Designing a minibinder against a bacterial mRNA interferase

The target was an mRNA interferase from the candidate phyla of bacteria. The surface covered by the binder was made mostly of loops, with a few strand residues between them, and it mixed basic side chains, tyrosines, nonpolar patches and exposed backbone. The binder was a helical protein of 92 residues.

Target sequence: MEIKRGEVYTVDLIEKDAKGMEISKKRPAVVVQADEWNKRLPSTIVVPTTSYRPTYVSAGTVVLGEGEINLEKDSTLLFSQMRSIDKGRLEKRVGKVSAGKMKEIDKALSLTLGLTPLD

Starting binder: MTYEEYLEFLIDFFEPYLNSKRFQKYMGIIKEKDEDNDAIFLVQDFAKFKVLELASKAKKKKLSEEEAKKVGREYIREIFRAAKELAEELSQ

Predicted starting complex, target first:
């Protein structure tokens, strides 16, 4: 399976030991692992979504709109739930984010990981 | 103060509010009512990014601790409203 950074897949995130703070339902997720590793490793790194819309926006708020991706409704990225998954858990490809959206995602990833403090 | 010192200060300032019974009530409702088990992370992410934003603003503007707390209370109100509104939505 060839996957690319910025592609959106339906993923199976249901885990038998998911207690408390982990997502447990199939949902769209964005591939964020670099393509050099996507083509070489049996796993990838994804950021899952929720269908709930944010009440307020922040520097890390990224929403995927239906018009850019084949989604039935707007989906908000949950950067705190970024995780490595086996590629076999990627099911249906639903689209690819635009370059502009990928820049928003890159900024939120950097903030999430402590790489670029806001100044 | 450095950015990291502001961040530590602001995390300590926000913590009692985010651990308060009122906030925990909203988060408990969200956790109980959310079949997708993902809505809680929307509120948690929002709160985290708001603290990061304030630490950066405080460093850039060299805010005093009292000035940072004043803005922090406004951000806390936004976080509480976000949690309350989501809890209400999920209870419908």
């Amino acid at each position: 399976m060839e996957i690319k950074r910025g592609e959106v897949y339906t993923v199976d995130l249901i885990e038998k030991d998911a207690k408390g703070m982990e997502i447990s339902k199939k949902r769209p997720a964005v591939v964020v692992q670099a393509d050099e590793w996507n083509k070489r490793l049996p796993s990838t790194i994804v950021v899952p979504t929720t269908s709930y819309r944010p009440t307020y926006v922040s520097a890390g708020t990224v929403v995927l709109g239906e018009g850019e991706i084949n989604l039935e409704k707007d989906s908000t990225l949950l950067f705190s739930q970024m995780r490595s998954i086996d590629k076999g858990r990627l099911e249906k490809r639903v689209g690819k984010v635009s370059a502009g959206k990928m820049k928003e995602i890159d900024k939120a990833l950097s903030l999430t990981l402590g790489l670029t403090p806001l100044d | 103060m450095t950015y990291e010192e502001y961040l530590e200060f602001l995390i300590d300032f926000f913590e009692p509010y985010l651990n308060s019974k009122r906030f925990q009530k909203y988060m408990g409702i969200i956790k109980e009512k959310d079949e997708d088990n993902d809505a809680i992370f929307l509120v948690q992410d929002f709160a985290k990014f708001k603290v990061l934003e304030l630490a950066s603003k405080a460093k850039k503007k060299k805010l005093s601790e009292e000035e940072a707390k004043k803005v922090g209370r406004e951000y806390i109100r936004e976080i509480f409203r976000a949690a309350k509104e989501l809890a209400e939505e999920l209870s419908q």

Nothing was measured in a laboratory: every structure and every effect was a computed prediction. At the start, binder helix 3 lay across the site, flanked by its preceding loop and by helix 4. Each trial made a swap in the best binder so far, called the reference, and only improvements were carried forward.

1. E78Q removed the charge from a helix 4 glutamate that only grazed target Y56. Predicted affinity improved, and the variant became the reference. The glutamine rested against Y56, while binder K31 reached target M21 and binder K50 reached target S58. A neutral amide probably sat more easily beside the aromatic ring than a carboxylate, which is costly to strip of water.

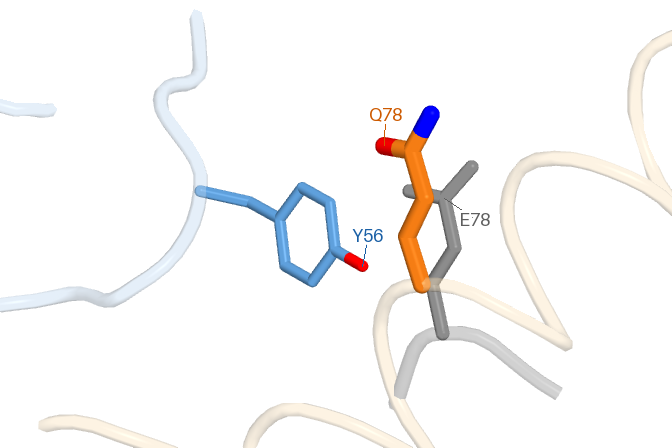
E78Q beside target Y56, with the old side chain gray, the new one orange and target residues blue. Dashes in these pictures mark polar contacts in a single prediction; the description keeps to bonds found in a majority of the models.

2. A39E put an acid in helix 3, where alanine had touched target Y52. For predicted binding, the swap was detrimental. The glutamate formed a salt bridge with target R53, but binder D34 and L42 lost Y52, with L42 moving to target R53 and Y56. The new charge pair apparently did not repay the cost of accommodating an acid here.

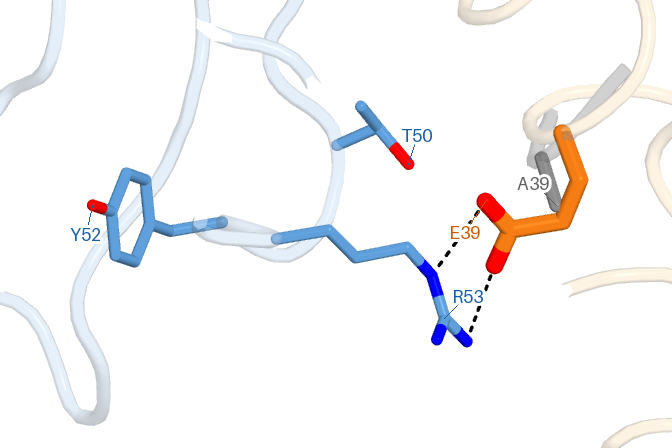
A39E with target T50, Y52 and R53.

3. D34L replaced a loop aspartate that hydrogen-bonded to target Y52. The variant was predicted to be affinity-lowering. Leucine lay against the tyrosine but could not keep the bond, and binder D38 lost its packing against target R27. Nonpolar contact seemed a poor exchange for the earlier polar arrangement.

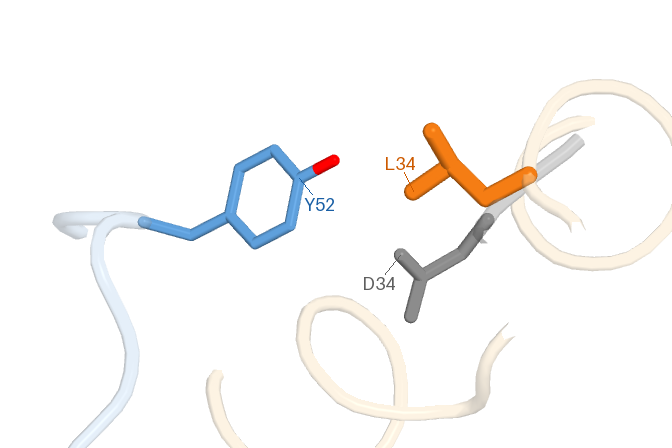
D34L with target Y52.

4. L90T changed a helix 4 leucine that leaned on target Y52. When it was introduced into the reference, modelled binding weakened. Threonine still met Y52, but binder L86 no longer did, and binder L42 left target P54. The smaller, more polar side chain probably gave less support to this nonpolar cluster.

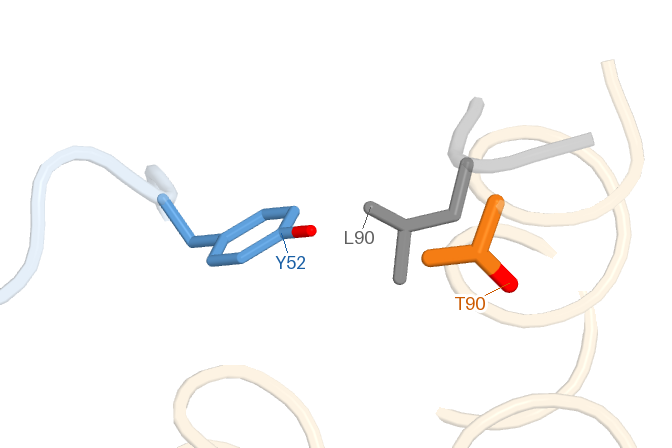
L90T with target Y52.

5. L90I exchanged the same leucine, beside target Y52, for its isomer. Predicted affinity stayed about level, and the reference kept leucine. Isoleucine held the Y52 contact and binder E89 joined it, although the hydrogen bond from binder D34 disappeared. Since isoleucine and threonine are both beta-branched, nonpolar bulk likely mattered more here than branching.

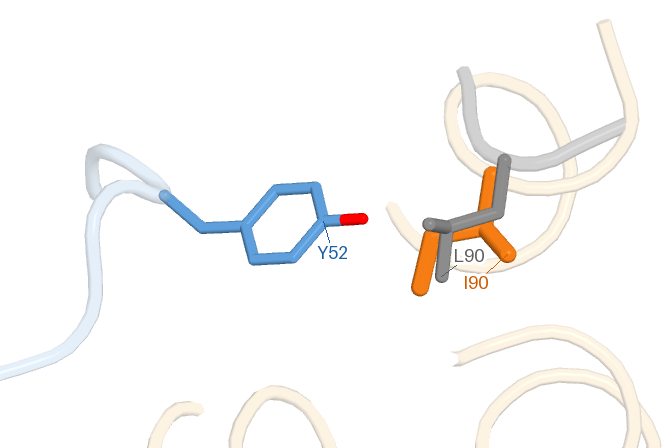
L90I with target Y52.

6. F49M replaced a helix 3 ring that sat against target G60, F79, A108 and L111. Predicted affinity was severely compromised. Methionine retained only G60 and F79, and binder D34, A39 and L42 all parted from target Y52. A flexible chain may have paid the price of occupying this patch without fitting it well.

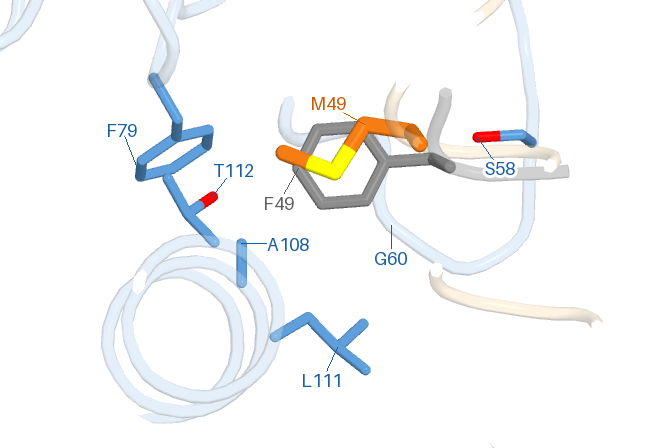
F49M with target S58, G60, F79, A108, L111 and T112.

7. F46Y added a hydroxyl to the helix 3 ring lying along target Y56, V57 and S58. As far as computed binding went, it was detrimental. Tyrosine kept those neighbours, but in binder helix 4, Q78 lost target Y56 and L86 lost target Y52, while A82 gained Y56. The hydroxyl may have disturbed the adjacent packing.

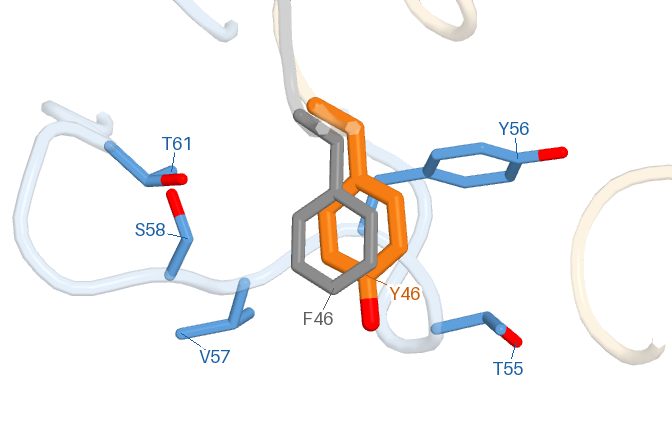
F46Y with target T55, Y56, V57, S58 and T61.

8. L42I altered a helix 3 leucine nestled among target T50, Y52, P54 and T76. The prediction classed the variant as affinity-lowering. Isoleucine touched the same residues, but binder D45 lost its packing against target S80 and binder Q78 left target Y56, despite gains elsewhere. Branching nearer the backbone perhaps changed how the helix was seated.

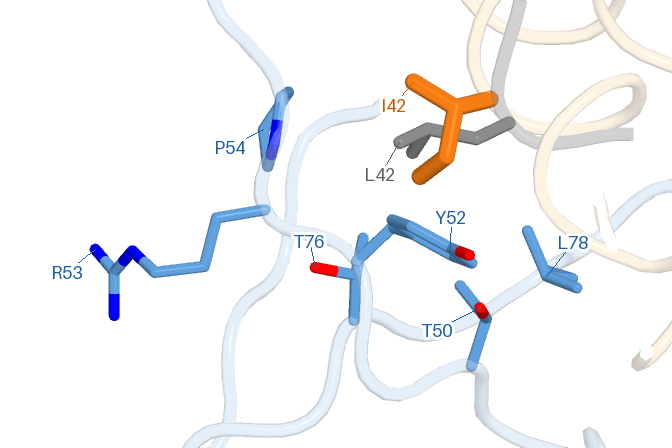
L42I with target T50, Y52, R53, P54, T76 and L78.

9. R81M replaced a helix 4 arginine that both lay against target Y56 and hydrogen-bonded to it. With this swap in the reference, predicted binding weakened. Methionine found no lasting partner, and binder D34, A39 and L42 again lost target Y52. The arginine had probably helped steady that part of the target in this reference.

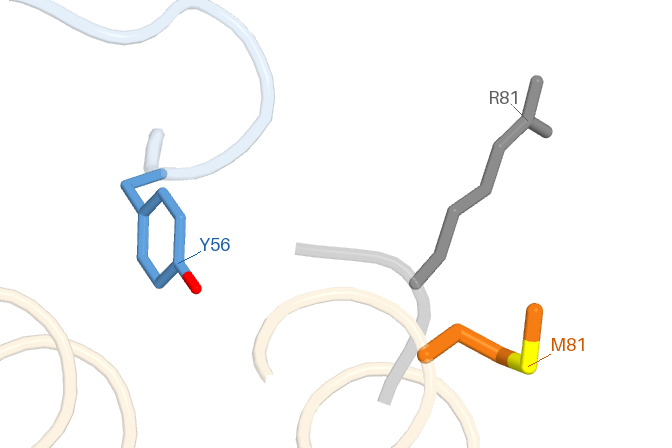
R81M with target Y56.

10. L86M changed another helix 4 leucine in contact with target Y52. Expected affinity fell relative to the reference. Methionine still touched Y52, while binder L42 traded target P54 for L78, and the K31 and K50 contacts gained in trial 1 vanished. These scattered changes offered no clear explanation.

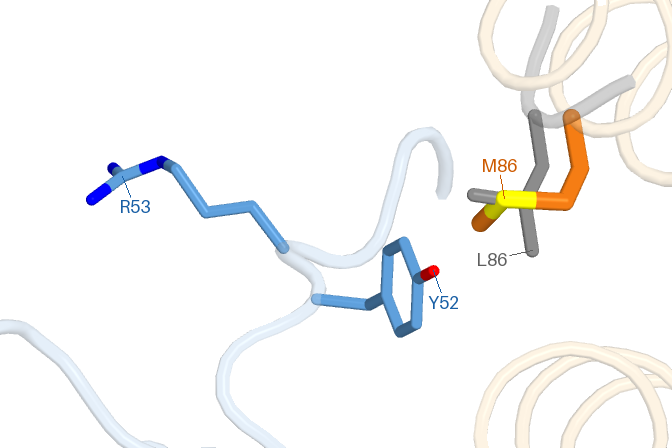
L86M with target Y52 and R53.

11. F49G removed the helix 3 side chain that covered target G60, F79, A108 and L111. Predicted affinity improved, making E78Q+F49G the reference. Glycine merely brushed target S58 and A59, while binder Y3 reached target L118 and binder L42 moved from target Y52 to R53 and Y56. That move had also accompanied the losses in trials 2, 6 and 9, so it could not alone explain the gain. Possibly the absence of a side chain let the helix settle in a way that phenylalanine and methionine both obstructed.

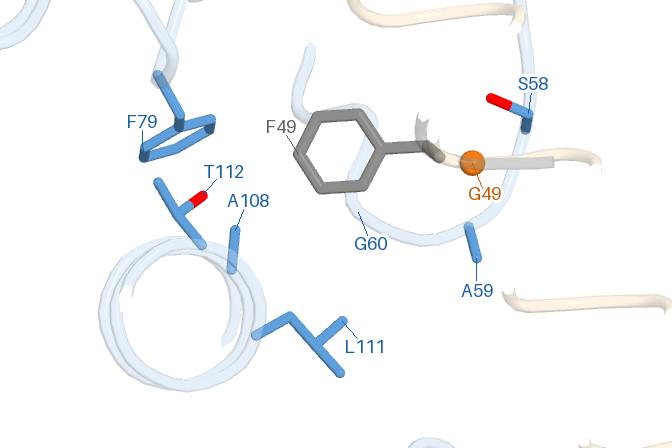
F49G with target S58, A59, G60, F79, A108, L111 and T112.

12. F41L replaced a helix 3 phenylalanine resting on target L78 and Q81. For modelled binding, the swap was strongly detrimental. Leucine kept Q81 but touched target M21 instead of L78. Target R27 also lost a backbone hydrogen bond with binder D36 and its packing with binder D38. The broad ring likely braced this whole end of the interface.

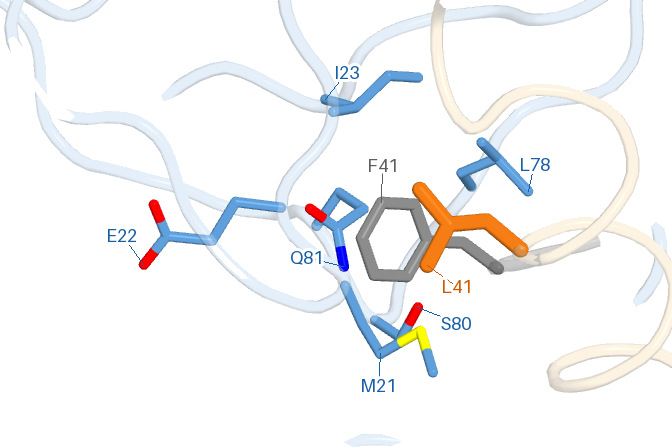
F41L with target M21, E22, I23, L78, S80 and Q81.

13. K60E reversed the charge of a helix 3 lysine that hydrogen-bonded to the backbone of target D119. The variant was computed to be affinity-lowering. Glutamate made no persistent contact, and binder Y3 slipped off target L118. A carboxylate could not donate the lost bond and was probably repelled by the acidic end of the target chain.

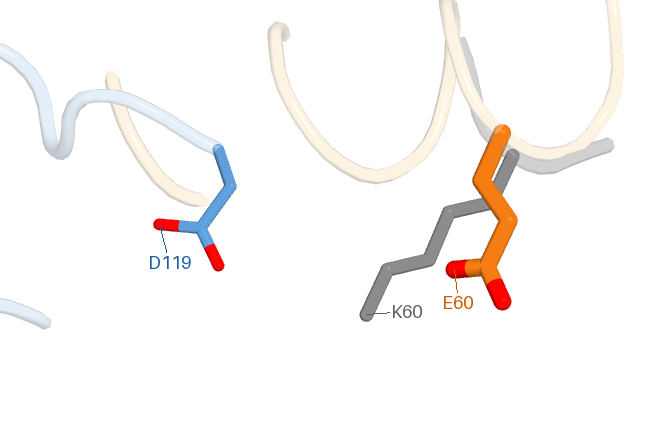
K60E with target D119.

14. A39L enlarged the helix 3 alanine, which by now had no stable contact with the target. On its introduction, predicted binding improved, and E78Q+F49G+A39L became the reference. Leucine lay against target R53, plausibly along the arginine's hydrocarbon stem, although some contacts with target L118 and D119 were lost. Glutamate had reached the same arginine in trial 2 and fared worse, suggesting a preference for nonpolar packing, though the references differed.

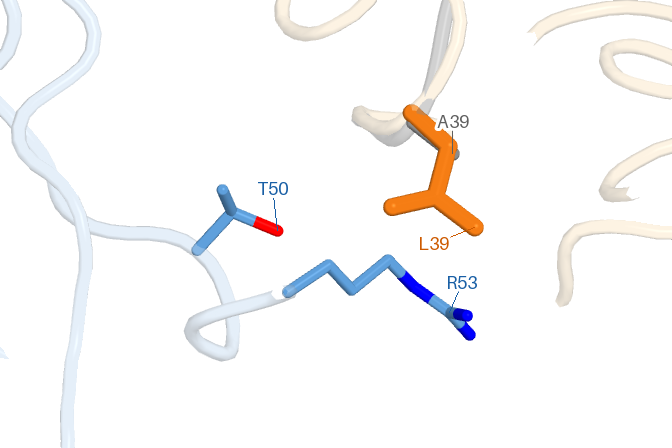
A39L with target T50 and R53.

15. F46Y was tried on this reference, where the phenylalanine lay along target Y56, V57 and S58 and had a backbone hydrogen bond with S58. Predicted affinity stayed roughly level, so phenylalanine remained. Tyrosine preserved all these contacts, and new ones appeared elsewhere with target E22, I23 and L118, without evident benefit. Comparison with trial 7 suggested that the hydroxyl's cost depended on the surrounding sequence.

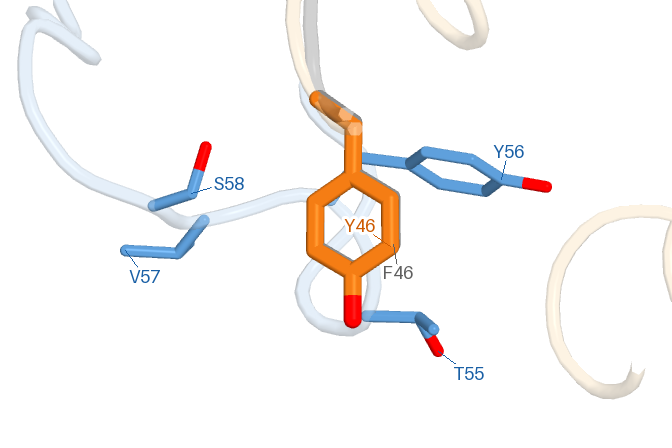
F46Y with target T55, Y56, V57 and S58.

16. D45E lengthened a helix 3 aspartate that hydrogen-bonded to target S80 and to the backbone of target F79. Computed affinity was compromised. Glutamate spread over target L78, F79 and S80 and bonded to S80, including its backbone, but gave up the F79 backbone bond. The shorter acid probably placed its carboxylate better, and extra contact did not compensate.

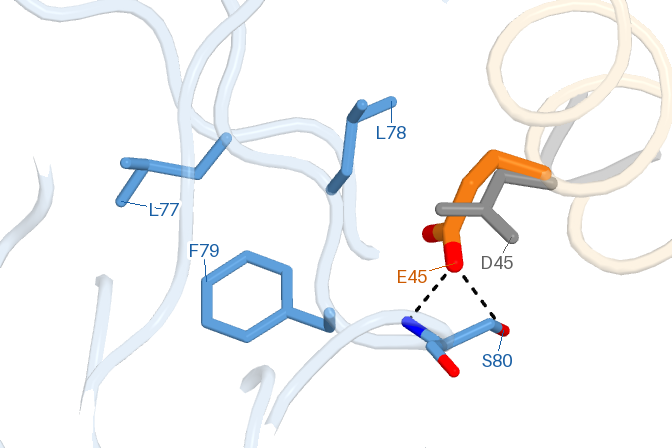
D45E with target L77, L78, F79 and S80.

17. F41D put a small acid in place of the helix 3 ring on target L78 and Q81. The variant was predicted to lower affinity. Aspartate touched and hydrogen-bonded to Q81 but did not reach L78, and binder D36, D38 and L39 lost packing against target K25, R27 and R53, respectively. As with leucine, losing L78 coincided with loosening nearby, supporting the inference that this position suited an aromatic ring.

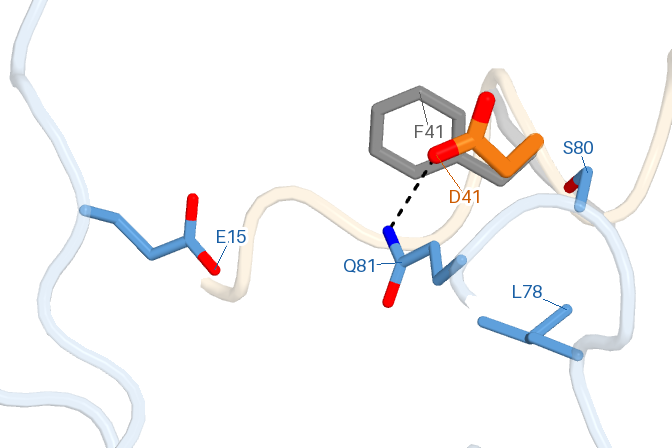
F41D with target E15, L78, S80 and Q81.

The best design was the reference from trial 14, A39L+F49G+E78Q, whose predicted binding was far better than that of the start and whose interface was modelled with confidence.

Final binder: MTYEEYLEFLIDFFEPYLNSKRFQKYMGIIKEKDEDNDLIFLVQDFAKGKVLELASKAKKKKLSEEEAKKVGREYIRQIFRAAKELAEELSQ

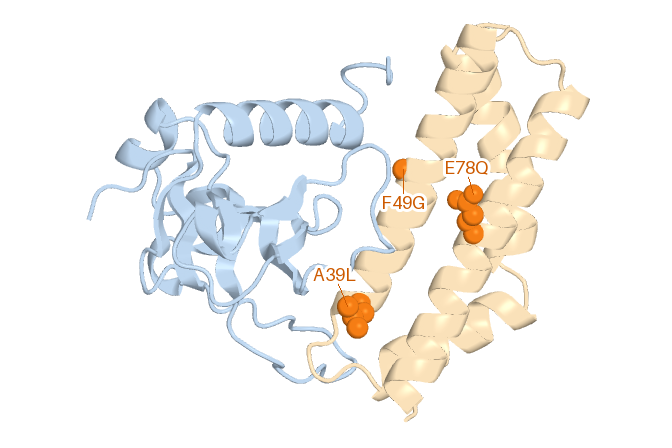
The final complex, with the target pale blue, the binder pale orange and side chains that differ from the start as orange spheres.

The predictions favored an interface carried by binder helix 3. Its nonpolar positions did best with phenylalanine at 41 against target L78 and Q81, leucine at 42 among target T50, R53, Y56, T76 and L78, and leucine at 39 against target R53. Phenylalanine at 46 followed target Y56 to S58, where tyrosine was at best neutral, and glycine at 49 was preferred to either larger residue tried.

Among polar positions, the predictions favored a short acid at binder 45 for target F79 and S80, lysine over glutamate at 60, and glutamine over glutamate at 78. Binder D36 and D38 paired with target K25 and R27, and binder E89 with target R53, though none was varied. In an earlier reference, binder D34, R81, L86 and nonpolar bulk at 90 were also worth keeping. The swaps most to be avoided were methionine at 49 and leucine at 41, followed by others including acids at 39, 41 or 60 and the seemingly conservative L42I and D45E.